Client: A glycine near the end of a helix offers bare backbone at this site on a bacterial phasin domain-containing protein.

The target: MSIDISKVFKDMANIAGQSLQGEGVELGDEFRSALERNKASIAELVEARTFGDINQEDFDVEIAREKEVLQAELIGLEIAGKAAVQKAVNSAMNVLSSAVSAAL

The starting minibinder: SRLETLQHMYLTLDDAFQQKKARLRKHIAKGNPKKVAIWKEIIQTVLDAFTDLQSKFEKLLAGGQGDPDVVRQSREMLALIAAKKAEIRAVLAE

Consultant: All structures and outcomes here are computed, not measured. Mutations are always in the binder, and the residues they contact are the target's. Each step builds on the template, the best design so far.

Client: Arg23 forms a salt bridge with Glu62, and Thr45 grazes Arg37. Is Arg23→Glu/Thr45→Val predicted to hold the target more firmly than the start?

Consultant: No, far less firmly, with no reliable pose. Glu23 may repel Glu62, though either mutation could be responsible.

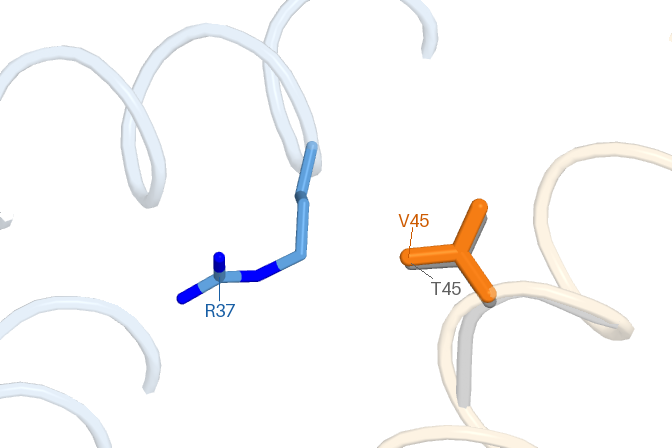
Thr45→Val on the earlier pose near target Arg37, with the old side chain gray, the new orange and the target blue. These views use one predicted model apiece and draw its polar contacts as dashes; the text goes by what most predictions agree on, which may be fewer bonds.

Client: In helix 1, Arg2 hydrogen-bonds to the Gly76 backbone and pairs with Glu78. How does Arg2→Tyr rank?

Consultant: Far above the start in the predictions, so it becomes the template. Tyrosine loses the salt bridge but keeps the hydrogen bond and lies against both Gly76 and Glu78. Glycine's lack of a side chain probably suits a flat ring of this size.

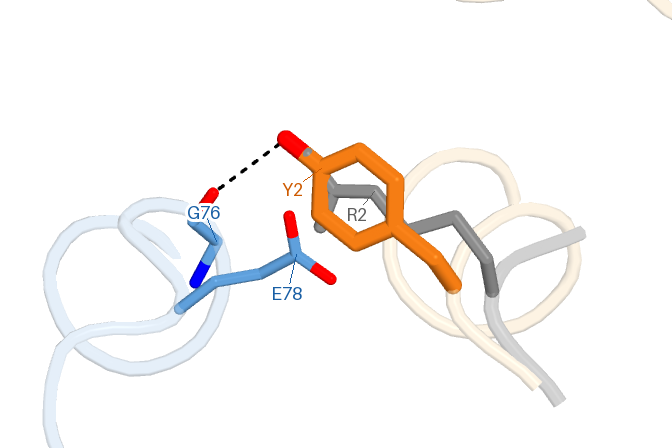
Arg2→Tyr beside target Gly76 and Glu78.

Client: Thr5 rests on Ile75, while Arg23 now grazes Leu45 and Glu62. Is Thr5→Val/Arg23→Lys a predicted improvement?

Consultant: No, a large setback, without a convincing placement. The contacts don't explain why such conservative changes cost so much.

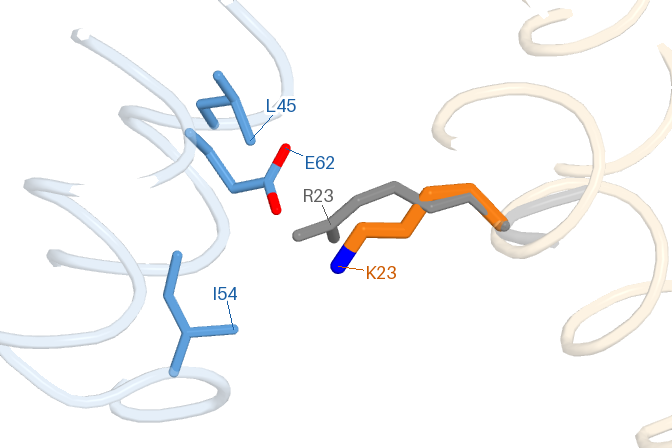
Arg23→Lys on the earlier pose near target Leu45, Ile54 and Glu62.

Client: Gln19 hydrogen-bonds to Glu62 and touches Arg65; Ile42 covers Ala40 and Ser41. Is modelled binding better or worse after Gln19→Glu/Ile42→Ser?

Consultant: Worse, apparently. Ser42 hydrogen-bonds to target Ser41, but the binder shifts and its Tyr2 leaves Gly76. Lost isoleucine packing and repulsion between binder Glu19 and target Glu62 may both contribute.

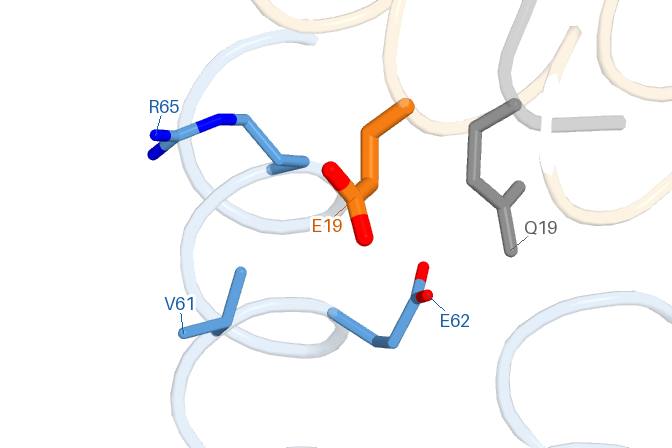
Gln19→Glu beside target Val61, Glu62 and Arg65.

Client: In helix 2, Ala49 brushes Glu73, and Lys56 brushes Gly76 and Leu77. How does Ala49→Tyr/Lys56→Glu fare?

Consultant: Far worse, as computed. Tyr49 reaches Arg37, Val69 and Glu73 and hydrogen-bonds to Asn38, but binder Tyr2 and Met9 lose some packing. Glu56 may also suit this acidic surface poorly.

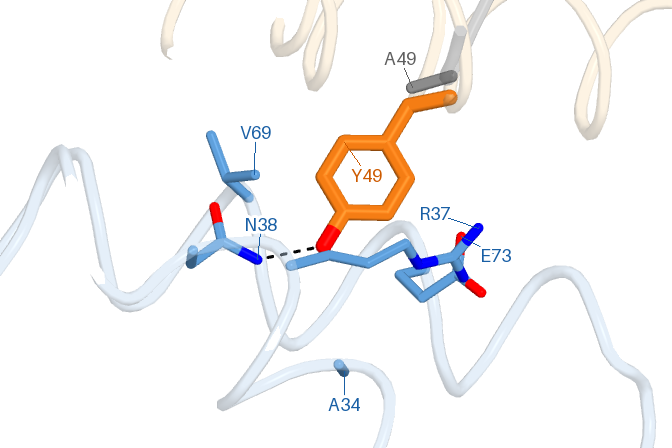
Ala49→Tyr among target Arg37, Asn38, Val69 and Glu73.

Client: Tyr2 sits on Gly76 and Glu78, and Asp15 pairs with Arg65. Is Tyr2→His/Asp15→Trp predicted to bind worse?

Consultant: Yes, far worse, and no dependable pose emerges. The smaller ring at position 2 or the lost salt bridge could be to blame.

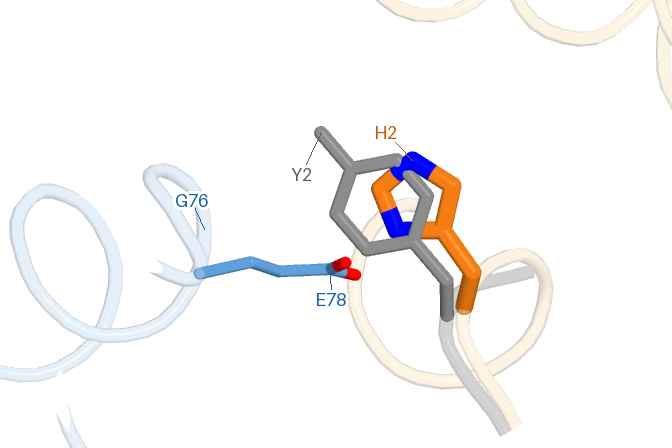
Tyr2→His beside target Gly76 and Glu78.

Client: Met9 lies against Ala72 and Glu73. Is a firmer hold expected from Met9→Gln?

Consultant: No, a much weaker one, with the placement uncertain. The contacts offer no clear reason; perhaps an amide at glutamine's particular reach finds no hydrogen-bonding partner.

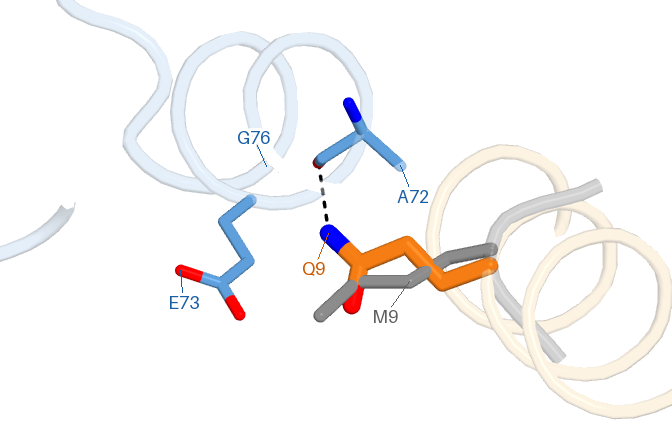
Met9→Gln near target Ala72, Glu73 and Gly76.

Client: Lys20 hydrogen-bonds to Ser41 and pairs with Glu66; Thr45 skims Arg37. Where does Lys20→Met/Thr45→Tyr rank?

Consultant: Far below the template, with no credible predicted complex. Methionine cannot make lysine's salt bridge, and tyrosine may crowd the interface.

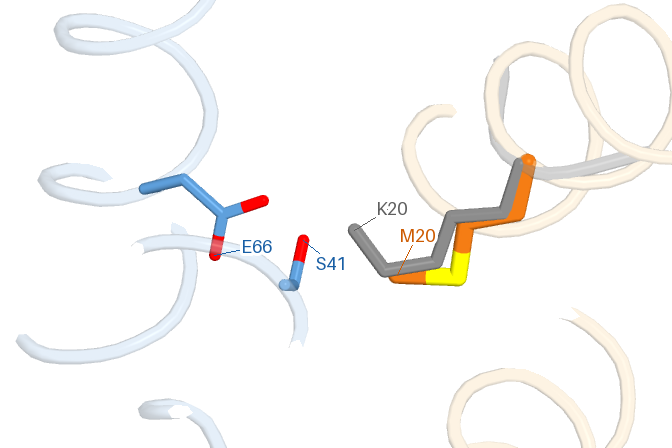
Lys20→Met on the earlier pose near target Ser41 and Glu66.

Client: Leu6 only just reaches Gly76. Is Leu6→Tyr predicted to improve matters?

Consultant: No, it is a major setback. The binder moves, Tyr6 grazes Asp58, and binder Tyr2 loses its hold on Gly76. The bulkier side chain probably doesn't fit the original arrangement.

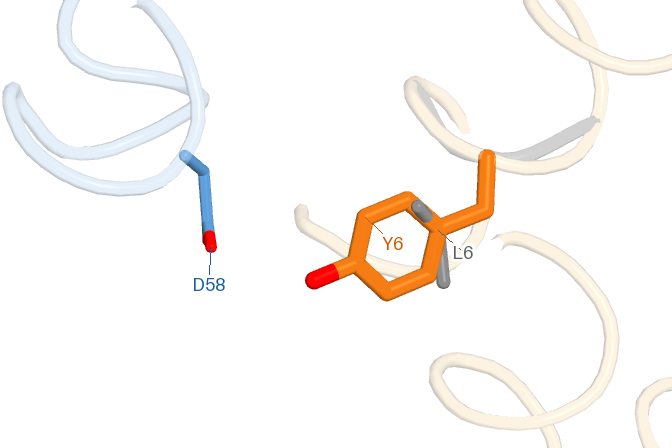
Leu6→Tyr near target Asp58, with the old binder laid onto the new pose.

Client: Ala16 lightly touches Arg65 and Val69, as Ala49 does Glu73. Would predicted binding be better or worse after Ala16→Ile/Ala49→Asn?

Consultant: Much worse, without a settled pose. Position 16 may lack room for a branched side chain, though this step doesn't isolate its effect.

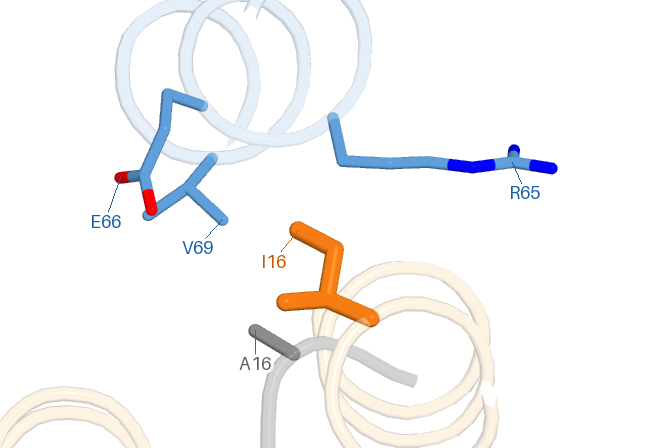
Ala16→Ile beside target Arg65, Glu66 and Val69.

Client: Arg23 skims Leu45 and Glu62; Lys35 pairs with Glu44 and Glu47. How does Arg23→Tyr/Lys35→Asn fare?

Consultant: Far worse in the predictions, which cannot place it reliably. Removing positive charges facing glutamates is a plausible cause, although charge alone cannot explain position 23, where the lysine variant also fares badly.

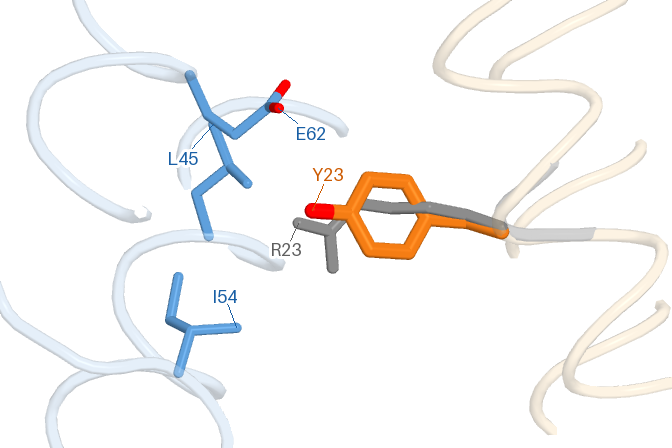
Arg23→Tyr on the earlier pose near target Leu45, Ile54 and Glu62.

Client: Tyr2 covers Gly76 and Glu78, while binder Arg72, in helix 3, has no lasting target contact. Is Tyr2→Arg/Arg72→Glu expected to bind worse?

Consultant: Yes, far worse. Arg2 regains the Glu78 salt bridge but loses the packing against Gly76. The earlier comparison at position 2 suggests this reversal is explanation enough.

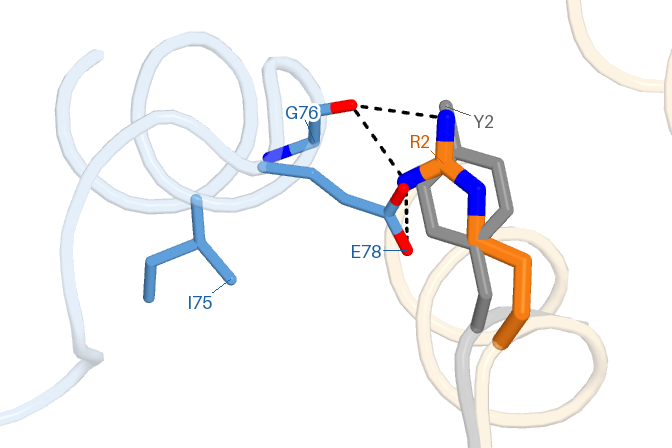
Tyr2→Arg beside target Ile75, Gly76 and Glu78.

Client: Thr12 nestles among Glu68, Val69 and Ala72, and Asp15 forms a salt bridge with Arg65. Does Thr12→Trp/Asp15→Gln give a firmer predicted hold?

Consultant: No, a far weaker one, with no trustworthy placement. Tryptophan may be too large for threonine's space, and glutamine lacks the charge to pair with Arg65. This step cannot separate the two effects.

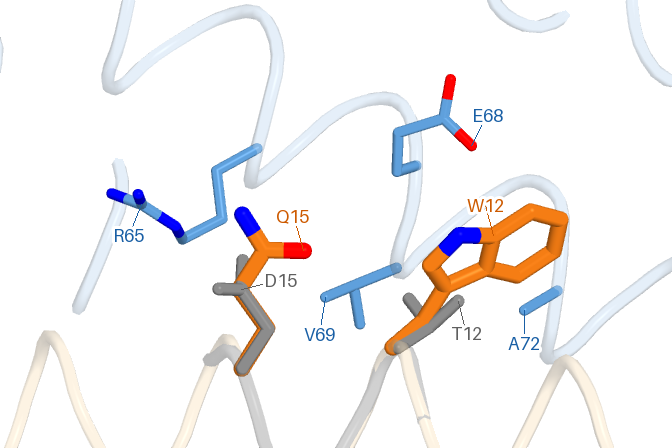
Thr12→Trp/Asp15→Gln on the earlier pose near target Arg65, Glu68, Val69 and Ala72.

Client: Ile38 leans on Glu44, and Ala49 grazes Glu73. How does Ile38→Thr/Ala49→Lys rank against the template?

Consultant: Above it in the predictions, so this variant is the new template. Thr38 still touches Glu44. Lys49 hydrogen-bonds to target Asn38, lies along Val69 and forms a salt bridge with Glu73. Its reach and charge plausibly suit this spot, but the two mutations come together, so neither can take sole credit.

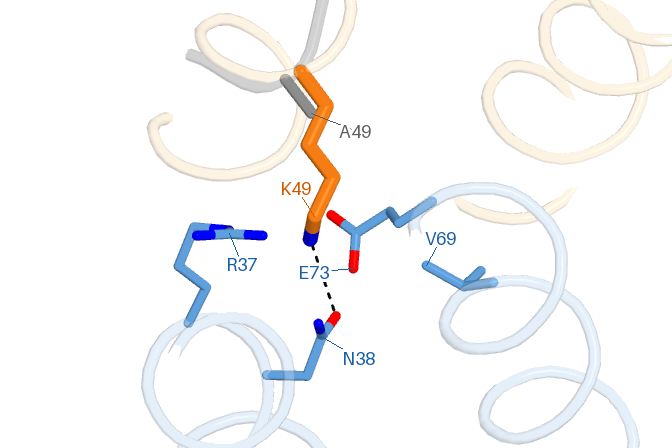
Ala49→Lys among target Arg37, Asn38, Val69 and Glu73.

Client: Tyr2 hydrogen-bonds to the Gly76 backbone and rests on Glu78; Ile42 covers Ala40 and Ser41. Is Tyr2→Val/Ile42→Ser a predicted improvement?

Consultant: No, it falls far behind, and its position on the target is unclear. Valine's side chain cannot donate that hydrogen bond, and serine offers little nonpolar surface. Either loss could matter.

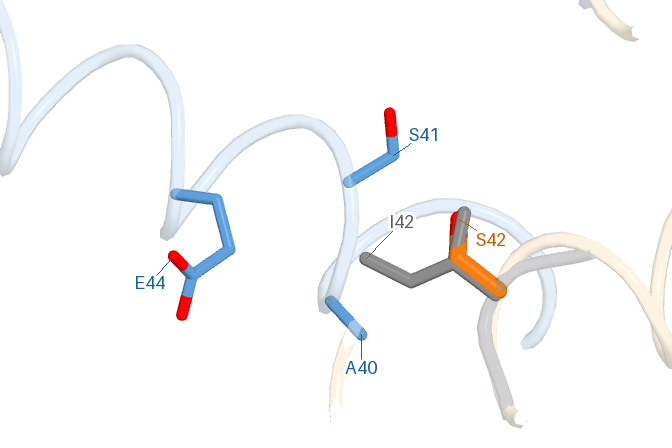
Ile42→Ser on the earlier pose near target Ala40, Ser41 and Glu44.

Client: Gln19 touches Arg65, and Thr38 touches Glu44. Is modelled binding better or worse after Gln19→Ala/Thr38→Ile?

Consultant: Better, and both mutations enter the template, returning position 38 to isoleucine. Ala19 and Ile38 keep those same partners, while binder Lys20 loses its hydrogen bond to Ser41 and binder Lys49 its salt bridge with Glu73. The contacts therefore don't explain the gain, though alanine's preference for helices might help.

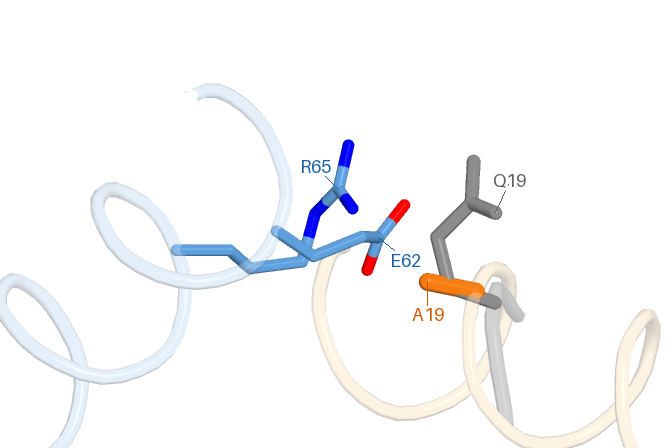
Gln19→Ala beside target Glu62 and Arg65.

Client: Met9 now rests against Ala72. How does Met9→Asn fare?

Consultant: About equally, as computed, so the template keeps methionine. Asn9 stays against Ala72 and hydrogen-bonds to its backbone. That bond may offset the lost nonpolar bulk, with the shorter amide perhaps better placed than glutamine's, although the template also differs between those steps.

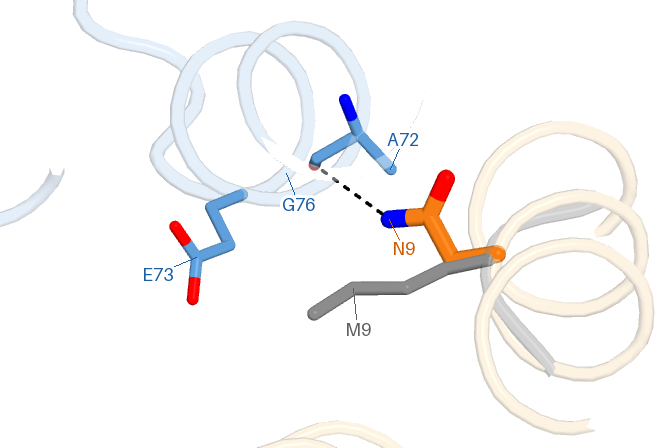
Met9→Asn beside target Ala72, Glu73 and Gly76.

Client: Which design ranks highest overall?

Consultant: The one carrying Arg2→Tyr/Gln19→Ala/Ala49→Lys. It is predicted to bind far better than the start, and its interface is modelled with confidence.

Its sequence: SYLETLQHMYLTLDDAFQAKKARLRKHIAKGNPKKVAIWKEIIQTVLDKFTDLQSKFEKLLAGGQGDPDVVRQSREMLALIAAKKAEIRAVLAE

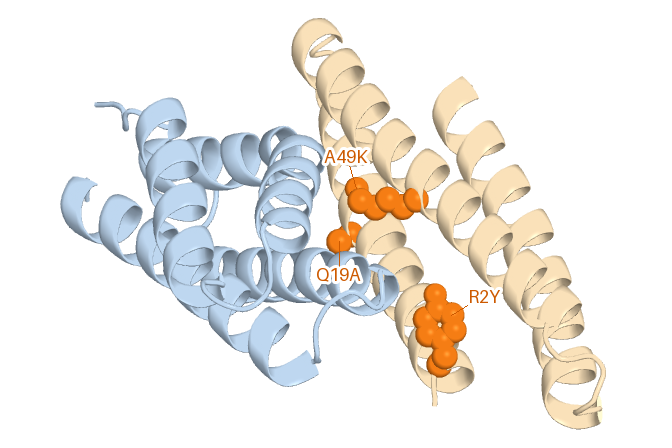
The whole final complex, with the target pale blue, the binder pale orange and the side chains that differ from the start as orange spheres.

Client: What does this target want from a binder?

Consultant: The predictions most clearly favor tyrosine at binder position 2, hydrogen-bonding to the Gly76 backbone and resting on Glu78. Further along helix 1, they accept methionine or asparagine at 9 against Ala72. The favored design has compact residues at 12, 16 and 19, facing the target helix from Arg65 to Ala72, and arginine at 23 against Leu45.

Its charges complement the target's: binder Asp15 pairs with Arg65, Lys20 with Glu66, and Lys35 with Glu44 and Glu47. On helix 2, Ile38, Trp39 and Ile42 supply nonpolar surface over target Ala40, Ser41 and Glu44, while the long chains of Lys49 and Lys56 reach target Asn38 and Gly76 respectively.

The predictions disfavor arginine at 2, tyrosine at 6 and glutamine at 9. More tentatively, since the evidence comes from paired mutations, they argue against added bulk at 12 or 16, serine at 42, acidic residues facing target Glu62, and removing the charges at 15, 20 or 35.